The target is a TonB C-terminal domain-containing protein from unclassified Acidobacteriota.

Target sequence: MATVTPRYPPLARDSGIVLIEVRVDTGGGVADAKVIRSARPFDKPALDAARRWTFRPARVRGTSVVTLAYIAFAFRQPVTVIPRSGSE

Starting nanobody, numbered sequentially rather than by an antibody scheme: EVQLVESGGGLVQPGGSLRLSCAASGVTYPVFLSGWFRQAPGKGREFVATHARIDGEARTNYADSVKGRFTISRDNAGNSVYLQMNSLRAEDTAVYYCLFIVLRGPSIEEQDNYWGQGTQVTVSS

Here is the predicted structure of the unmutated complex.
Amino acid sequence: MATVTPRYPPLARDSGIVLIEVRVDTGGGVADAKVIRSARPFDKPALDAARRWTFRPARVRGTSVVTLAYIAFAFRQPVTVIPRSGSE
Amino acid sequence: EVQLVESGGGLVQPGGSLRLSCAASGVTYPVFLSGWFRQAPGKGREFVATHARIDGEARTNYADSVKGRFTISRDNAGNSVYLQMNSLRAEDTAVYYCLFIVLRGPSIEEQDNYWGQGTQVTVSS
């Protein structure tokens, strides 16, 4: 299973939670992705990230099957250590 | 070890009310998002409502078909989520499932889905 972190949109000033439903194919890749819970402007970066996730394939009696999974993405402005004083 | 137990389902007449509860046990990591889905016979699982917190603020969302009639709430001191269902209609008949998305570590991307076994809601005269 591999995950991809969505990009925080550069002009966004808010936080949000996007819930994505993904259809995981028999190879563990994302065959389809759908927004279940929307949070503008975060839907597009969430979908872009979700499509690049990989999963361990689900198995029923040893046979790989298609399944659904749900990914919650939290978007918060990055908190970084930047000189706040504006010293020049 | 995470187990979710739904309760509060049953048979009710159209226009009636029910309150569903979902209690989680064995949770050792924060519950990031909780919600309700439903599945009517012969249909796919359908989103109903979600509740999550971000920056100390609760964020709720509802399917259009239930807005104004259903209210999701959560006990932040405990790992329980509720669904108050008012003005019930025959089309609300389904098995209702709770979903918890629980973080497994410091990154939000390290998460697991947990589902309850379901509780039957039947709206019939």
């Amino acid at each position: 299973m591999a995950t991809v972190t969505p990009r925080y949109p550069p002009l966004a000033r808010d936080s949000g939670i996007v819930l994505i439903e993904v259809r995981v194919d028999t190879g563990g890749g994302v065959a389809d992705a759908k927004v279940i819970r929307s949070a503008r402007p975060f839907d597009k970066p969430a979908l872009d990230a979700a499509r690049r996730w990989t999963f361990r394939p689900a198995r029923v009696r040893g046979t790989s099957v298609v399944t659904l999974a749900y990914i919650a993405f939290a978007f918060r402005q990055p908190v970084t250590v930047i000189p706040r004083s504006g010293s020049e | 070890e995470v187990q979710l137990v739904e309760s509060g389902g049953g048979l009710v007449q159209p226009g009636g009310s029910l309150r569903l509860s979902c209690a989680a046990s064995g949770v050792t990591y924060p519950v990031f998002l909780s919600g309700w889905f439903r599945q009517a016979p012969g249909k796919g699982r359908e989103f109903v409502a979600t509740h999550a917190r971000i920056d100390g603020e609760a964020r709720t969302n509802y399917a259009d078909s239930v807005k104004g009639r259903f209210t999701i709430s959560r006990d932040n001191a405990g790992n329980s989520v509720y669904l108050q269902m008012n003005s019930l209609r025959a089309e609300d008949t389904a098995v209702y499932y709770c979903l918890f998305i629980v973080l497994r570590g410091p990154s939000i991307e390290e998460q697991d889905n947990y589902w309850g076994q379901g509780t039957q809601v039947t709206v019939s005269s």

All structures and binding changes here came from computational prediction, and none was measured.

With L33K/I108A, the first design, the binder was predicted to hold the target far more loosely. L33, in CDR1, had lain at the edge of the target's I17, L19 and A72, while I108, in CDR3, had grazed the target's A74. The variant could not be placed reliably on the target. A charged lysine would be an awkward neighbor for that nonpolar patch, but the two replacements could not be judged separately. The starting design remained the running best.

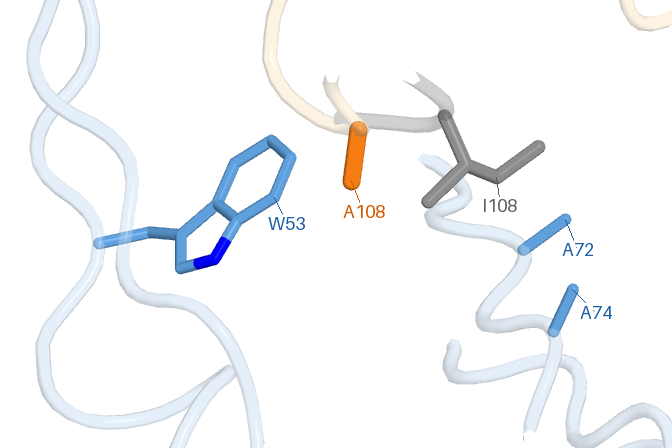
I108A laid onto the earlier design's pose near target W53, A72 and A74, with the old side chain gray, the new one orange and target residues blue. The close-ups each come from a single predicted structure, whose polar contacts are dashed; the text goes by what most predictions agree on, which may be fewer bonds.

L33S on its own was classed as strongly affinity-reducing by the model. Again no dependable binding arrangement emerged, and this time only one residue had changed. The leucine's contacts were light, so it may also have supported the nanobody's own structure, something a small polar serine would do poorly.

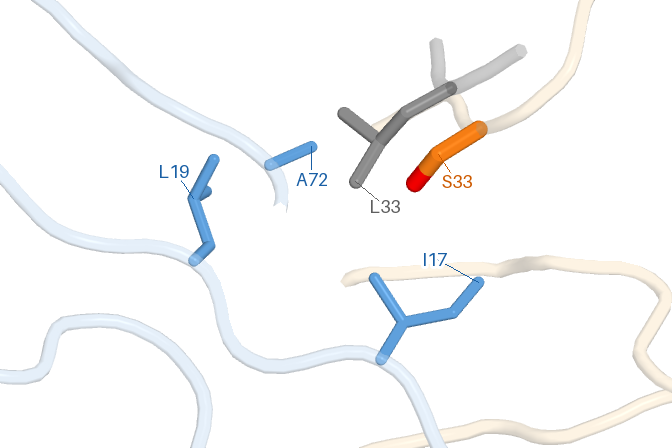
L33S beside target I17, L19 and A72.

With V102I/S107N, predicted affinity rose. Neither CDR3 position made lasting contact with the target before or after, and the binder's D55 even lost a hydrogen bond to the target's S15. The contacts therefore did not explain the gain, though an effect on loop shape was possible. Both replacements entered the running best.

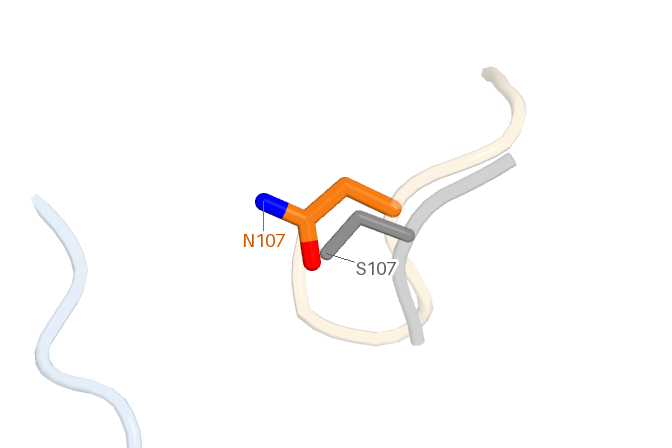
S107N, with no target residue near enough to draw.

F32M/D55R was neutral for predicted binding. In CDR1, F32 had rested against the target's I17, A72, F73 and A74, and methionine kept only A72. In CDR2, D55 had formed a salt bridge with the target's R76, which the like-charged arginine merely brushed. The binder's R59 also lost a hydrogen bond to target S15. These losses cost surprisingly little, but the running best was unchanged.

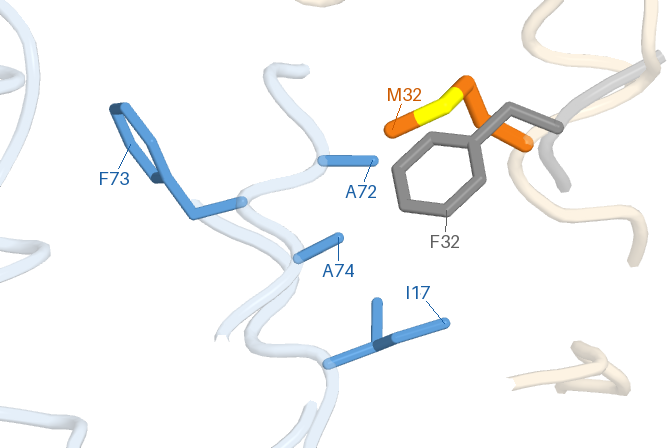
F32M among target I17, A72, F73 and A74.

F32Y/I101L gave a far worse binder in the model. Tyrosine stayed against the target's A72 and A74 and hydrogen-bonded to their backbone, but lost I17 and F73. In CDR3, I101 had touched the target's Y70 and A72, whereas leucine reached only A72. The new hydrogen bonds may not have repaid the cost of burying a hydroxyl, or leucine's different branching may have fitted badly.

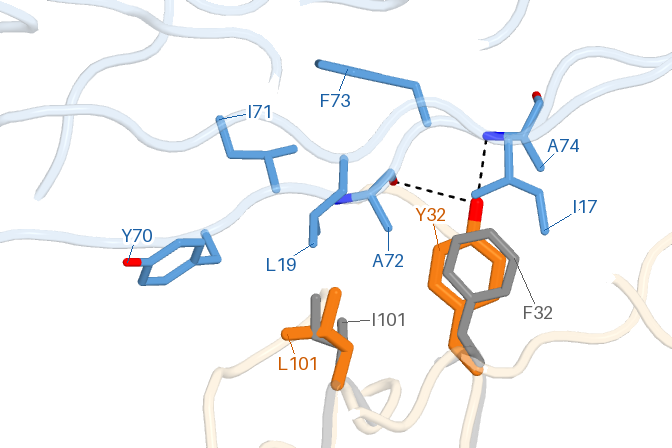
F32Y/I101L with target I17, L19 and the stretch from Y70 to A74.

Once T50S was made, the binder was expected to hold the target about as before. T50, in CDR2, had hydrogen-bonded to the target's R37, and serine only skimmed that residue despite keeping a hydroxyl. The framework's F37 also lost touch with target I36. The hydrogen bond appeared dispensable, though with nothing gained the running best kept threonine.

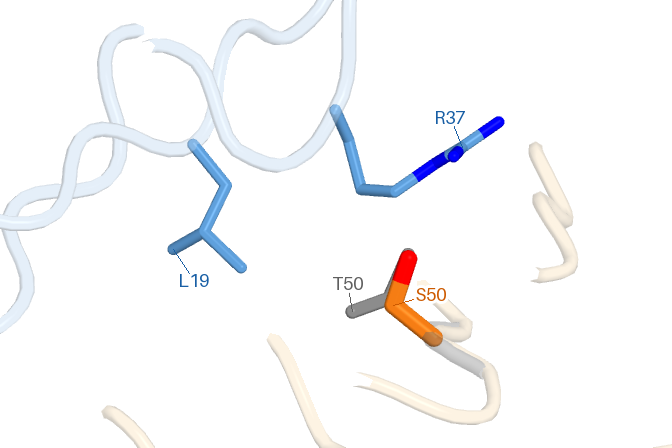
T50S near target L19 and R37.

The model classed T50F/N113L as sharply affinity-reducing. It found no trustworthy complex, so the new contacts were unknown. Besides T50's bond to target R37, the design gave up N113, a CDR3 residue that had leaned on the target's Y70 and hydrogen-bonded to its backbone. A leucine side chain cannot make that bond, which offered one possible explanation alongside the added bulk at position 50.

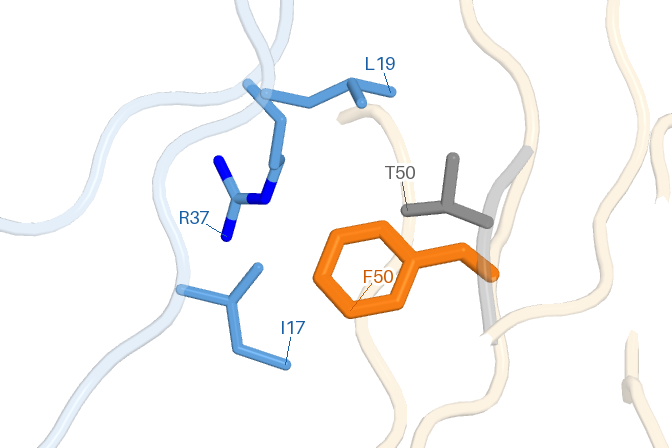
T50F near target I17, L19 and R37.

With L33Y/I101A, predicted affinity fell steeply. In the running best, L33 sat against the target's L19, and I101 against its Y70 and A72. The variant had no convincing bound structure. Enlarging one side chain and trimming the other could have spoiled the fit to this nonpolar surface, and either might have been responsible.

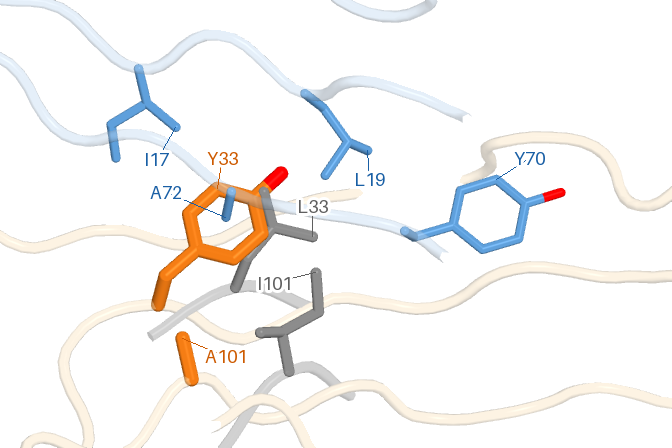
L33Y/I101A with target I17, L19, Y70 and A72.

I54V/R104D was unfavorable for predicted binding. I54, in CDR2, had spanned the target's S15, I17, A74 and R76. The shorter valine touched S15, G16 and I17 but no longer reached A74 or R76. In CDR3, R104 had just grazed target M1, and aspartate made no lasting contact. The binder's E109 also came away from target W53. Lost reach at position 54 was a plausible cause, though the charge reversal could have contributed.

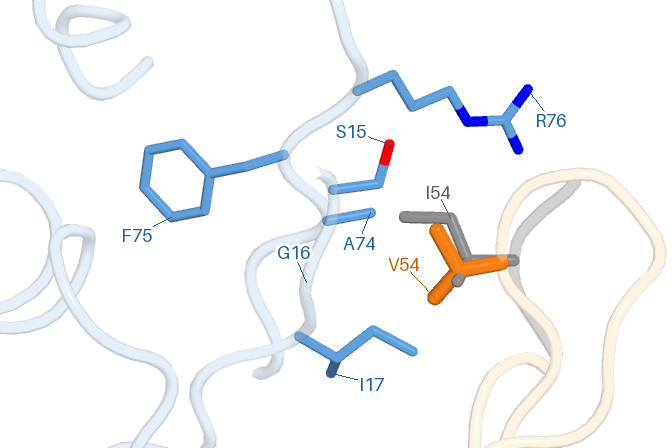
I54V between target S15, G16 and I17 and target A74, F75 and R76.

L33S, now tried on the running best with V102I/S107N, again gave a far worse predicted binder. Leucine had been nestled against the target's L19, and with serine the model could not settle on a complex. The repeat strengthened the inference that position 33 needed a nonpolar side chain of about leucine's size.

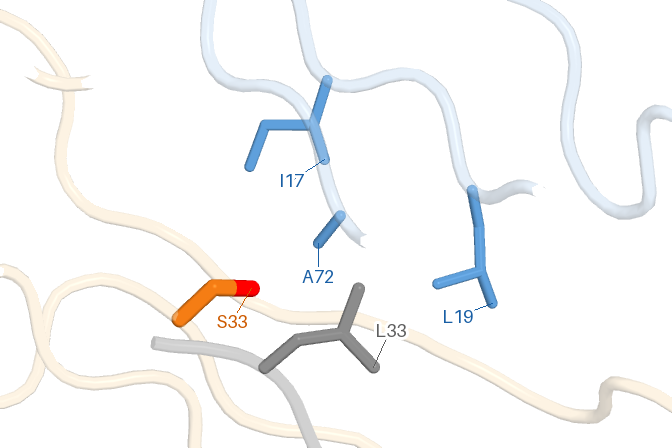
L33S next to target I17, L19 and A72.

Carrying T50F/A52V, the binder was predicted to bind about as before. Phenylalanine traded the hydrogen bond to target R37 for contact with I17, L19 and R37, while V52 in CDR2 pressed more closely on I17 than alanine had. The binder repositioned, with its N61 now hydrogen-bonding to R37, its F32 leaving I17 and its I54 leaving S15. Phenylalanine could thus fit at position 50, at least beside V52, which turned suspicion for the earlier loss toward N113L. The running best stood.

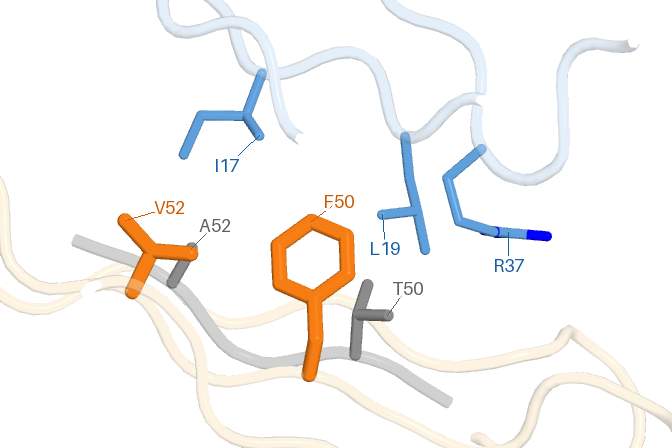
T50F/A52V facing target I17, L19 and R37.

L99M came out of the model as affinity-neutral. L99, in CDR3, had lain against the target's Y70, and methionine touched it only faintly. The binder's I101 lost Y70 as well, and its F37 lost target I36. Another flexible nonpolar residue seemed tolerable here, but it was not carried forward.

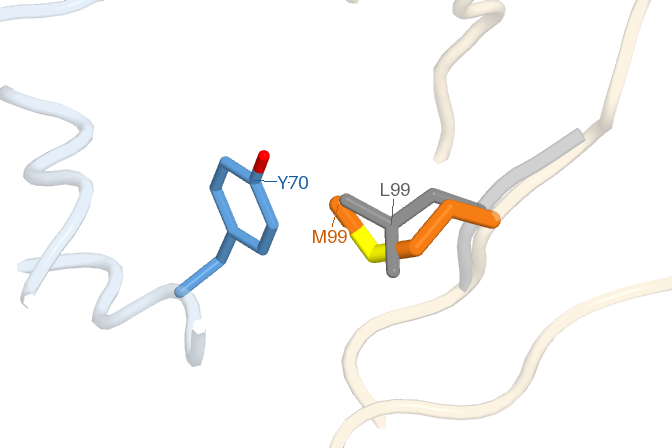
L99M beside target Y70.

With T50E/E109W, computed affinity fell. E50 formed a salt bridge with the target's R37, as the opposite charges would suggest. In CDR3, however, E109 had contacted the target's T3, T5 and W53 and hydrogen-bonded to T5, while tryptophan only leaned on T5. The binder shifted, losing its contacts from F32, F47 and I54 to target A72, I36 and R76, respectively. The large indole may have been hard to accommodate, and the new salt bridge did not rescue the pair.

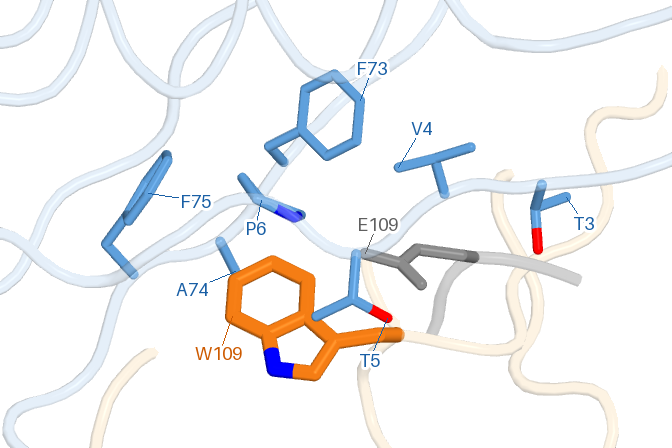
E109W with target T3 through P6 and F73 through F75.

F32V/R53Y was computed to be neutral for binding. Like methionine, valine at position 32 kept only the target's A72. R53, in CDR2, had brushed target I17, and tyrosine made no persistent contact. The binder's D55 regained its hydrogen bond to target S15 as R59 lost one. An aromatic ring at position 32 again looked optional, and the running best was retained.

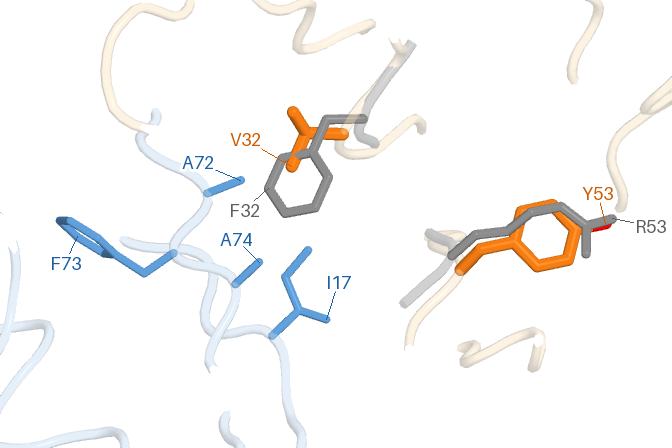
F32V/R53Y with target I17, A72, F73 and A74.

F32S/D55T made a worse predicted binder. Serine kept only a faint touch on the target's I17, and threonine gave up the salt bridge to target R76. The binder's L99 and I101 both left target Y70, although I108 gained W53 and F73. Since that salt bridge had been lost harmlessly before, stripping the nonpolar side chain from position 32 was the likelier cause, though it was not tested alone.

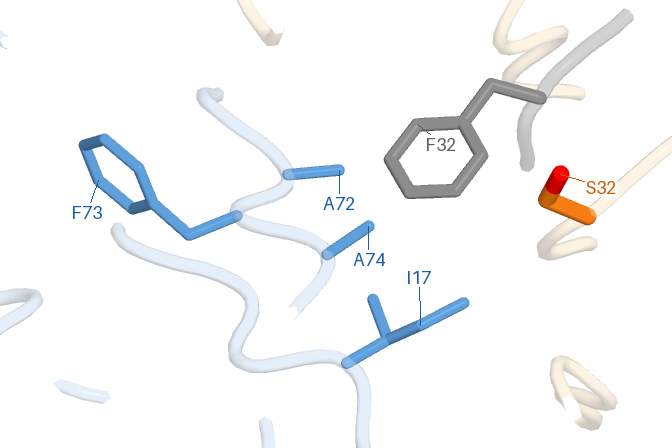
F32S near target I17, A72, F73 and A74.

Once E109L was introduced, the binder was predicted to grip the target more tightly. Leucine gave up glutamate's hydrogen bond to the target's T5, but kept contact with T3, T5 and W53 and added F73. Elsewhere, the binder's I101 lost target A72. A site lined with aromatic rings and threonine methyl groups probably suited a medium-sized nonpolar residue better than a charge. This single replacement joined the running best.

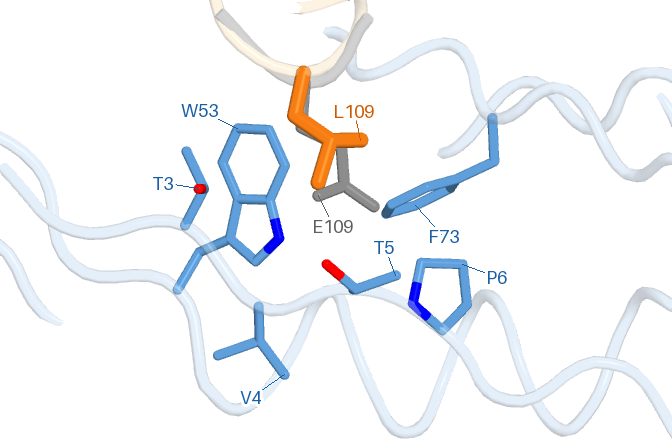
E109L among target T3 through P6, W53 and F73.

The model classed V31I/I108E as affinity-enhancing. Position 31, in CDR1, stayed off the target with either residue. I108 had only grazed the target's A74, whereas glutamate formed a salt bridge with R76, and the binder's D55 recovered its hydrogen bond to target S15. The added charge pairing was the most apparent explanation, although V31I could have helped indirectly. Both were carried into the running best.

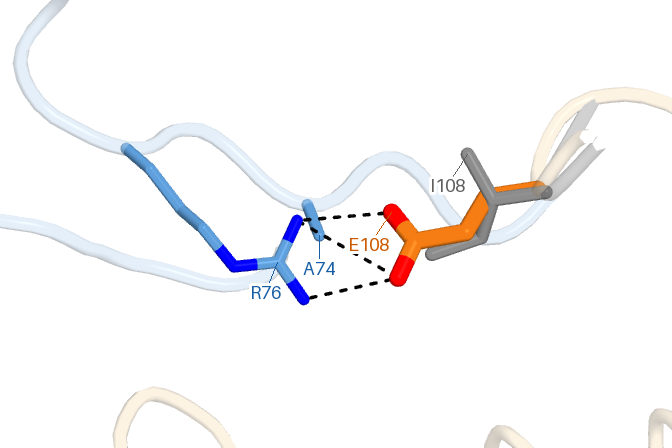
I108E with target A74 and R76.

With D55Q/E108Y, expected affinity dropped sharply. Both acidic residues had formed salt bridges with the target's R76. Glutamine still hydrogen-bonded to target S15 and lay against R76, but without a charge, and tyrosine made no lasting contact. The binder's R59 also lost its backbone hydrogen bond to target R37. Leaving R76 without an acidic partner probably contributed, though D55R had been tolerated in an earlier setting. The running best kept both acids.

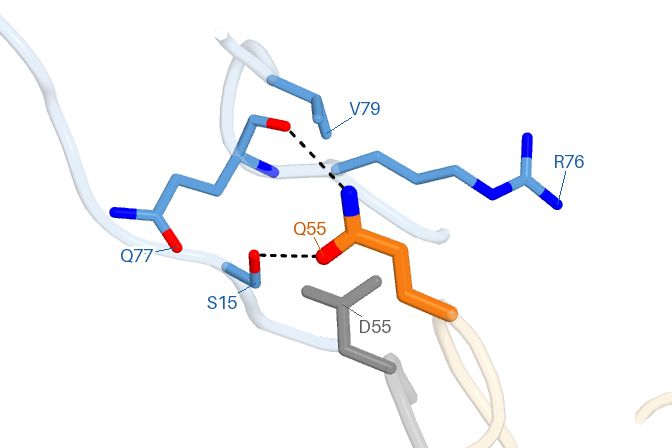
D55Q near target S15, R76, Q77 and V79.

L33A/L109T was strongly unfavorable for predicted binding. L33 had touched the target's L19 and A72, and alanine just reached A72. Threonine at position 109 hydrogen-bonded to target T3 and stayed against W53, but lost T5 and F73. The binder's R59 lost hydrogen bonds to target S15 and R37 too. Shrinking both leucines presumably left their sites underfilled, and the design was set aside.

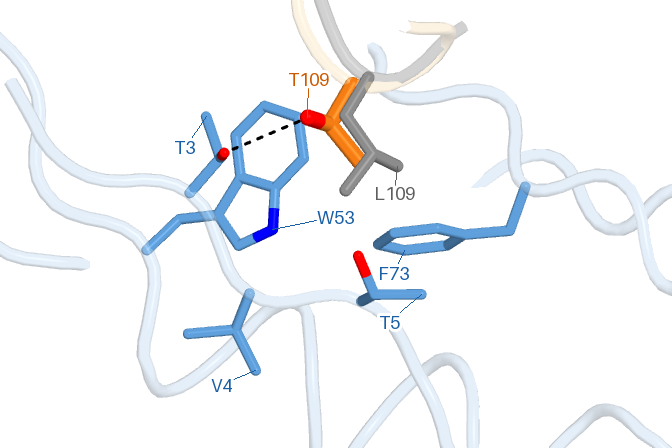
L109T with target T3, V4, T5, W53 and F73.

The best design overall carried V31I/V102I/S107N/I108E/E109L. It was predicted to bind far better than the start, with a confidently modelled interface.

Final sequence: EVQLVESGGGLVQPGGSLRLSCAASGVTYPIFLSGWFRQAPGKGREFVATHARIDGEARTNYADSVKGRFTISRDNAGNSVYLQMNSLRAEDTAVYYCLFIILRGPNELEQDNYWGQGTQVTVSS

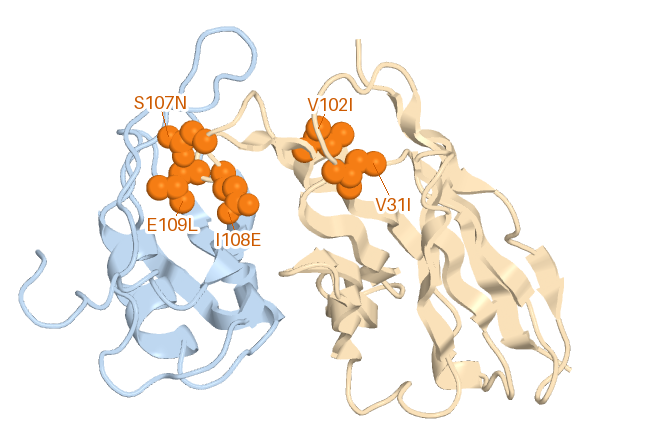
The whole final complex, with the target pale blue, the binder pale orange and side chains that differ from the start as orange spheres.

Against this target, the predictions favored well-sized nonpolar side chains across its strands. The clearest cases were leucine at binder position 33, against target L19 and A72, and leucine at 109, against target T3, T5, W53 and F73. Every design that replaced L33 fared far worse, and designs with tryptophan or threonine at 109 also lost ground. Position 32 tolerated phenylalanine, methionine or valine, while serine and tyrosine appeared only in poorer designs. I54 and I101 looked worth keeping, though neither was changed alone. The target's Y70 was covered by the binder's F37, L99, I101, N113 and W115.

Among polar contacts, the predictions favored acids at binder positions 55 and 108, facing target R76. The best design also kept hydrogen bonds from Q111 and N113 to the backbone of target A72 and Y70, and from R59 to target S15 and R37. Position 50 was more forgiving, and a salt bridge from there to R37 brought no evident benefit. The changes to avoid, by these predictions, were disturbing L33, removing both acids near R76, and giving up a snug nonpolar fit for an extra hydrogen bond.